Student: The target is a bacterial four helix bundle protein. Its site is a mostly helical surface that includes the start of the chain.

The target sequence is: MAHTFKNIKVWQKAHEMVLEVYKVTNKFPHSEKYGLVSQLRRSAASVPTNIVEGYKRKSNKDFAHYLNMADSSLEETKYHLLLANDLGYLNKDNYEELTAVADEVGRMLFGFQQKLTT

The starting design, a 73-residue minibinder, is: SKEAELKEIKEEIERDVANDLFKFLDDAAEANEKGLNDDEEDIFDDFTPEDVKEYKDAFRASIDKIIEEIANQ

Tutor: The binder meets that site with two helices and the loop between them. All structures and binding effects here are model predictions, so experiments might show something different. Each step edits the best design so far, the incumbent, and is compared with it.

Student: What's the verdict on S62N?

Tutor: Unfavourable, with weaker predicted binding. Ser62, in the binder's second helix, hydrogen bonds to target His15. With asparagine, the binder cannot be placed reliably. The longer side chain may not suit that bond's geometry.

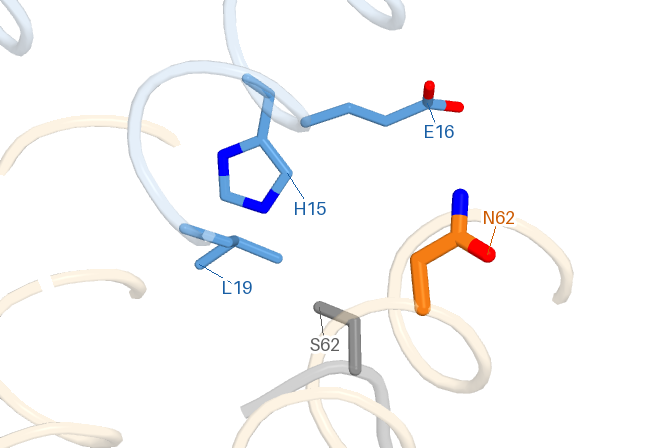
S62N near target His15 and Leu19, with the old side chain gray, the new one orange and target residues blue. In every panel, a dashed line is a polar contact in that particular model; a bond that most other predictions lack is treated as absent in the text.

Student: What's the likely effect of D16N?

Tutor: A predicted gain in binding, so this becomes the incumbent. Asp16, in the binder's first helix, hydrogen bonds to target Tyr22. Asparagine only grazes the target's Tyr22, Ala45 and Thr49, but binder Ile9 now packs against Tyr22. A neutral side chain may sit more easily on this uncharged patch.

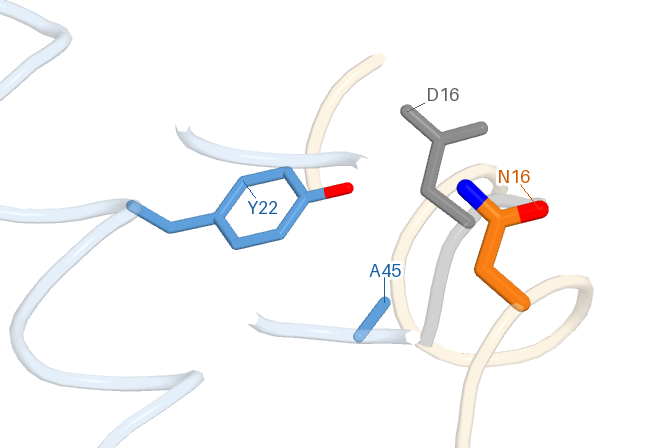
D16N beside target Tyr22 and Ala45.

Student: Assume I43V, F47N, F59N and I70W are introduced. Is binding predicted to drop?

Tutor: Yes, it's predicted to drop sharply. In the binder's loop, Ile43 contacts target Asn7 and Phe63, and Phe47 contacts target Thr4 and Ile8. In its second helix, Phe59 meets target Trp11 and Gln12, and Ile70 meets target Lys23 and Asn26. Changing them together leaves no dependable complex, and no single edit can be blamed.

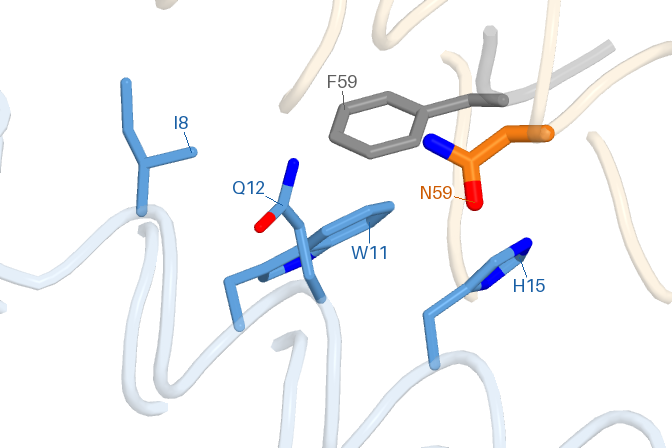
F59N with target Ile8, Trp11, Gln12 and His15.

Student: How would you describe the impact of E12Y?

Tutor: Strongly negative, as modelled. Glu12, in the binder's first helix, packs against target Tyr22 and hydrogen bonds to it. The variant's placement is uncertain. Perhaps a rigid ring cannot fit where flexible glutamate does.

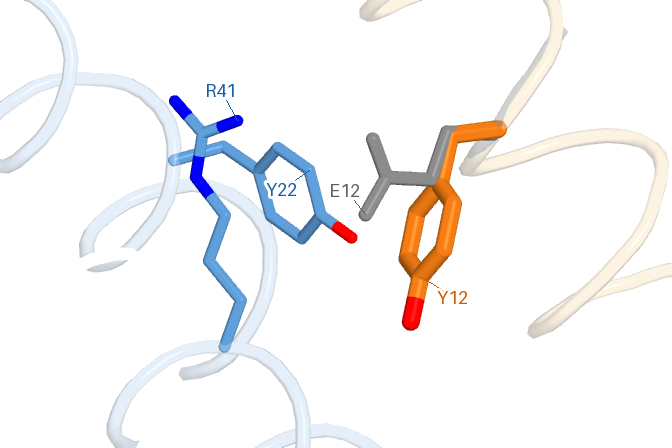
E12Y beside target Tyr22 and Arg41.

Student: Rate D20N, D51P, F59M and Q73R together: helps, hurts, or neutral?

Tutor: Hurts predicted binding. Binder Asp20 and Asp51 only brush target Val52 and Met1, respectively, while Phe59 rests on target Trp11 and Gln12, and the terminal Gln73 on target Lys27. No trustworthy arrangement emerges for the variant, so the cause stays open.

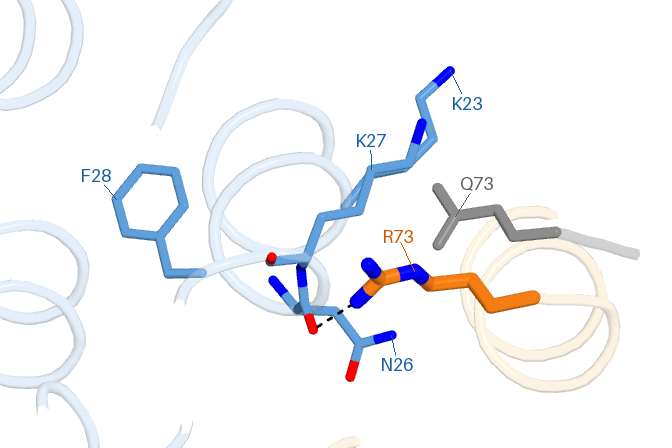
Q73R near target Lys23, Asn26 and Lys27.

Student: What's the verdict on L21E?

Tutor: Very unfavourable, with much weaker predicted binding. Leu21, in the binder's first helix, nestles against target Trp11 and Val52. With glutamate, there is no clear binding mode. Burying a charge between nonpolar side chains is probably too costly.

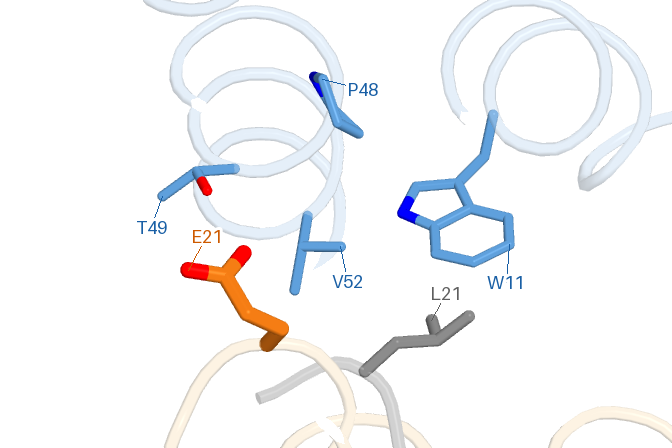
L21E laid onto the earlier design's pose, with target Trp11, Pro48 and Val52.

Student: What's the likely effect of F59V?

Tutor: A large predicted gain, and the edit is kept. In the binder's second helix, Phe59 contacts target Trp11 and Gln12, whereas valine contacts Trp11 and His15. Binder Glu69 also gains packing against target Lys23. A compact hydrophobic side chain may let the helix settle better.

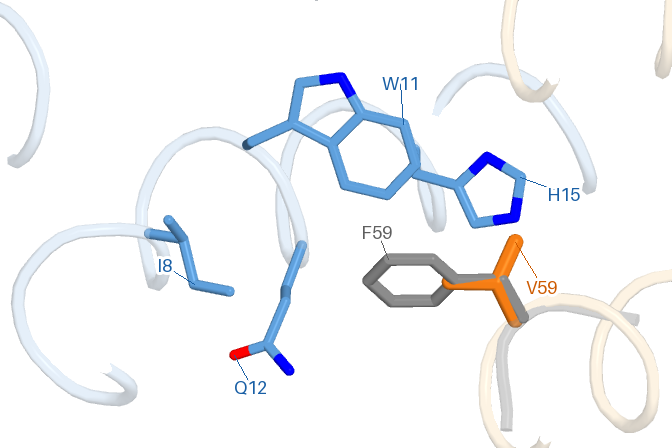
F59V with target Trp11, Gln12 and His15.

Student: Assume I63R is introduced. Is binding predicted to drop?

Tutor: Yes, predicted to drop steeply. This second-helix position shifts from target His15 to Leu19. Binder Val59 and Ser62 also lose His15, and binder Val17 loses target Ala45, although binder Asp46 gains a hydrogen bond to target Met1's backbone. The long, charged arginine seems to unsettle the fit around His15.

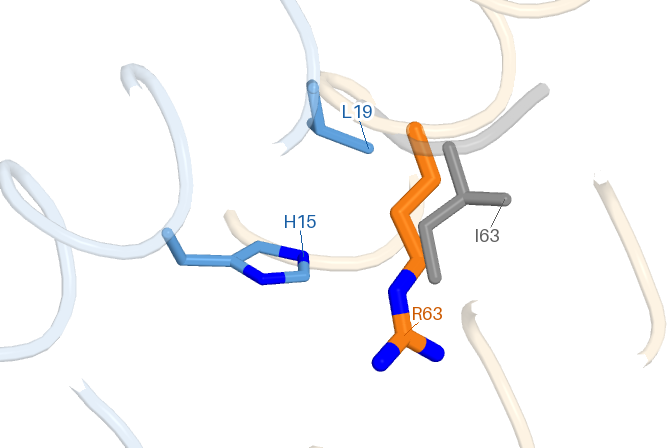
I63R beside target His15 and Leu19.

Student: How would you describe the impact of D20L, L21E, E54A and I66V?

Tutor: Strongly negative, in the prediction. Binder Glu21 hydrogen bonds to target Trp11 and His15, but lacks leucine's packing on target Val52 and Tyr55. Binder Leu20 rests on target Thr49, Val66 keeps target Leu19 but loses Lys23, and position 54 has no steady contact either way. L21E is the natural suspect, since it is also harmful alone.

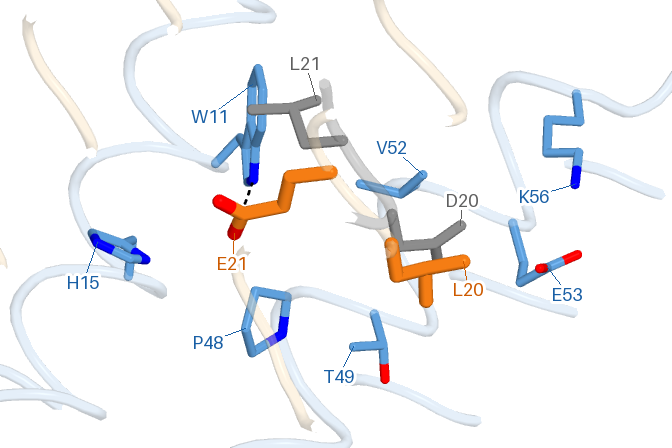
L21E and D20L with target Trp11, His15, Thr49 and Val52.

Student: Rate F47A: helps, hurts, or neutral?

Tutor: Helps predicted binding greatly, giving a new incumbent. In the binder's loop, Phe47 lies against target Thr4, while alanine lies against target Phe5. Binder Phe44 gains target Phe5 and Asn7, and binder Leu21 gains target Ile8. Removing the ring apparently makes room for other residues to pack.

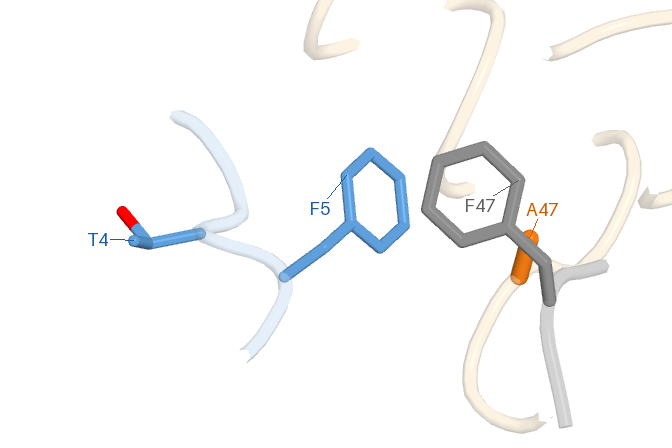
F47A beside target Thr4 and Phe5.

Student: What's the verdict on D20P?

Tutor: Neutral. Predicted binding is about unchanged, so the incumbent stays. Asp20, in the binder's first helix, touches target Val52 and forms a salt bridge with target Lys56, but sits near the like-charged target Glu53. Proline only skims Val52. The lost attraction and lost repulsion may cancel.

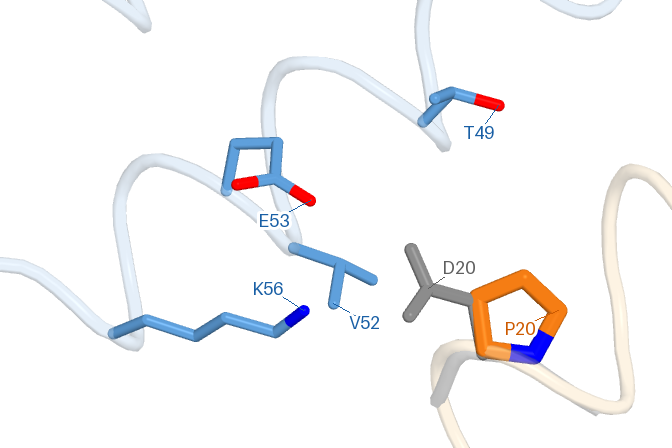
D20P with target Val52, Glu53 and Lys56.

Student: What's the likely effect of D46K?

Tutor: A predicted loss in binding. Asp46, in the binder's loop, packs against target Phe5 and hydrogen bonds to target Lys6's backbone. Lysine makes no lasting contact, and binder Ile43 and Phe44 each lose an interaction with target Asn7. Aspartate probably helps anchor the loop.

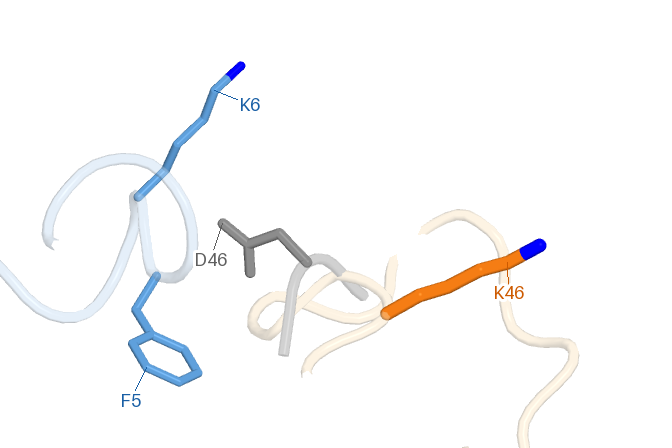
D46K beside target Phe5 and Lys6.

Student: Assume A58M is introduced. Is binding predicted to drop?

Tutor: No, predicted to stay level, so the edit is not kept. In the binder's second helix, methionine turns a glancing touch on target Ala2 into packing. That extra contact seems to be worth little.

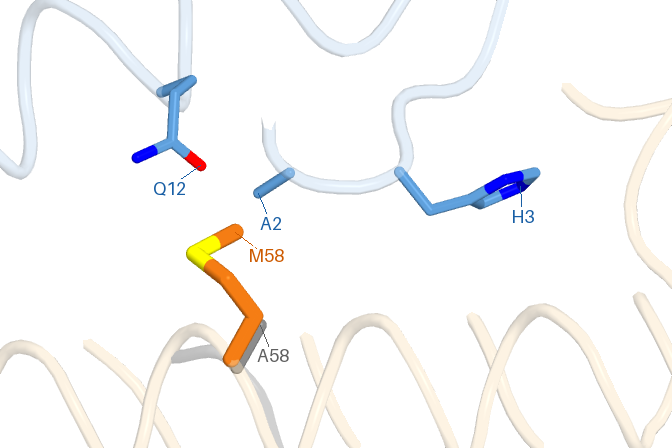
A58M with target Ala2, His3 and Gln12.

Student: How would you describe the impact of F24E, F44Y, E54I and S62F?

Tutor: Severely negative, as computed. Binder Phe24 packs against target Tyr55 and Lys56, and binder Phe44 against target Phe5, Asn7, Ile8 and Tyr55. Binder Glu54 touches target Ala2, and Ser62 hydrogen bonds to target His15. The variant has no convincing placement. Disturbed aromatic packing is plausible, but the edits cannot be separated.

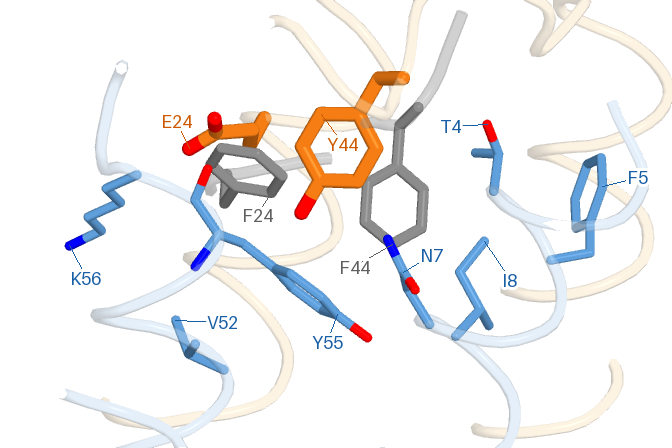
F44Y and F24E with target Asn7, Ile8, Tyr55 and Lys56.

Student: Rate D20P, D45K, Y55I and I63L together: helps, hurts, or neutral?

Tutor: Helps predicted binding, and all four join the incumbent. Binder Pro20 and Lys45 give up salt bridges to target Lys56 and Lys6, respectively. Binder Ile55 keeps target Phe5 but loses Ile8 and Gln12, while binder Leu63 leaves target His15 and grazes Leu19.

Elsewhere, binder Leu25 gains target Ile8, and the loop trades some packing on target Phe5 and Tyr55 for packing and a backbone hydrogen bond at target Thr4. That rearrangement may outweigh the losses, but no one edit earns the credit.

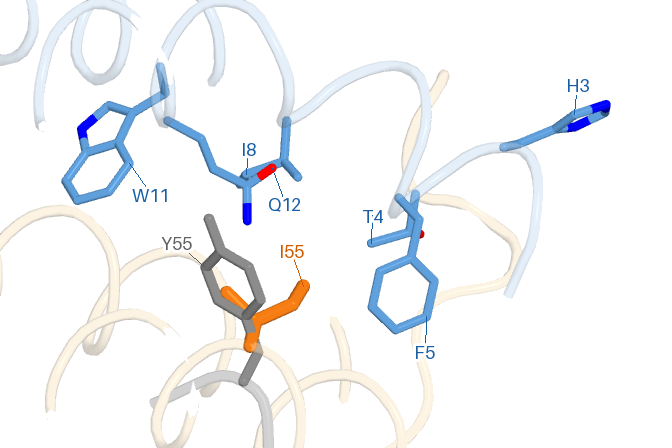
Y55I with target Phe5, Ile8 and Gln12.

Student: What's the verdict on E5Y, V17M, P20V and D51Y?

Tutor: Very unfavourable, with far weaker predicted binding. Binder Tyr5 hydrogen bonds to target Asn26, and Met17 adds target His15 and Val18 to valine's contacts. Binder Val20 packs against target Val52, and Tyr51 swaps target Met1 for Ala2. Binder Asn16 loses its backbone hydrogen bond to target Thr49, but contacts mostly increase, so they don't readily explain the drop.

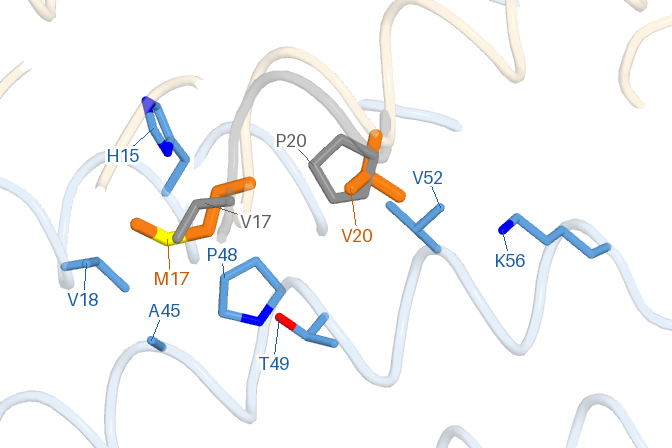
V17M and P20V with target His15, Val18, Ala45, Pro48 and Val52.

Student: What's the likely effect of E5I, D46L, E54I and L63V?

Tutor: A loss in binding is expected. Binder Leu46 still touches target His3 but lacks aspartate's hydrogen bonds to His3 and Thr4, and binder Ala47 loses Thr4 too. Binder position 54 moves from target Phe5 to Met1, while positions 5 and 63 remain marginal. A loosened loop would fit the D46K result, though this step doesn't isolate it.

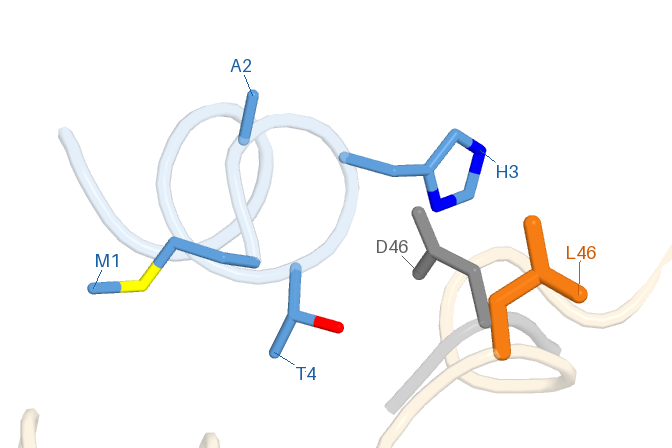
D46L beside target His3 and Thr4.

Student: Assume F44I is introduced. Is binding predicted to drop?

Tutor: Yes, predicted to drop. Phe44, in the binder's loop, spans target Thr4, Asn7, Ile8 and Tyr55, whereas isoleucine reaches only Thr4. Neighbouring loop residues gain contacts, but binder Asp51 loses target Phe5. This spot seems to need the ring's breadth.

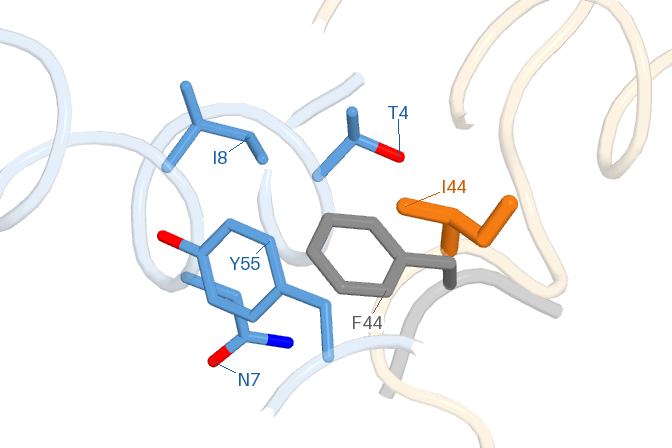
F44I with target Thr4, Asn7, Ile8 and Tyr55.

Student: How would you describe the impact of I43M?

Tutor: Negligible, as predicted, so the incumbent stays. At this binder loop position, both side chains pack against target Asn7, Phe63 and Phe112, and the backbone hydrogen bonds to Asn7. The variant adds a bond between its backbone and that of target His3, with no evident benefit.

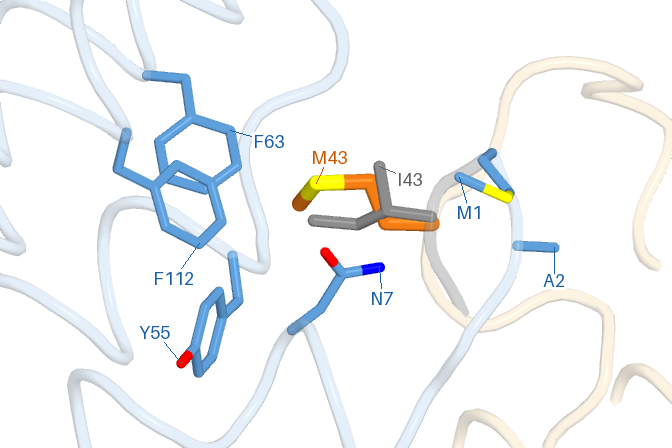
I43M with target Asn7, Phe63 and Phe112.

Student: Which design comes out best overall?

Tutor: The one carrying D16N, D20P, D45K, F47A, Y55I, F59V and I63L. It has a confidently modelled interface and is predicted to bind far better than the start.

Its sequence is: SKEAELKEIKEEIERNVANPLFKFLDDAAEANEKGLNDDEEDIFKDATPEDVKEIKDAVRASLDKIIEEIANQ

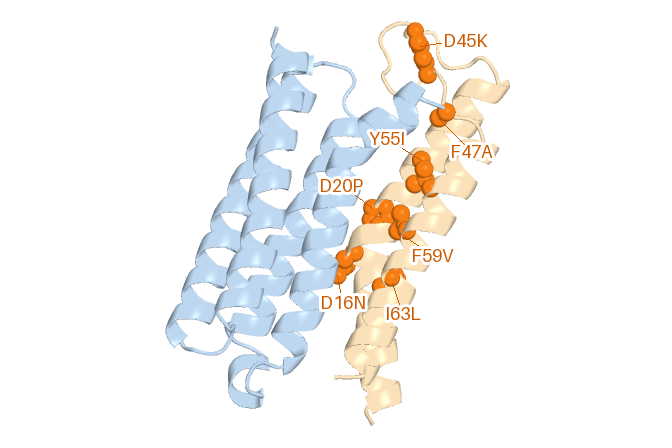
The whole final complex, with the target pale blue, the binder pale orange and side chains that differ from the start as orange spheres.

Student: What does this target want from a binder?

Tutor: The predictions favour a hydrophobic face with carefully sized side chains. In the binder's first helix, that means Leu21 against target Ile8, Trp11, Val52 and Tyr55, with binder Phe24 packing alongside. They also favour Glu12 bonding to target Tyr22, and neutral asparagine at binder position 16.

In the binder's loop, they favour isoleucine or methionine at 43, phenylalanine at 44, a hydrogen-bonding aspartate at 46 and small alanine at 47. In its second helix, they favour compact Val59 against target Trp11 and His15, and serine at 62. Binder Ile66 and Ile70 extend the packing across target Leu19, Lys23 and Asn26, though neither is tested alone.

The things to avoid on the binder are glutamate at 21, tyrosine at 12, lysine at 46, arginine at 63, and bulky phenylalanine at 47 or 59. Extra contacts alone don't ensure better predicted binding, and the largest predicted gains come from making a hydrophobic side chain smaller.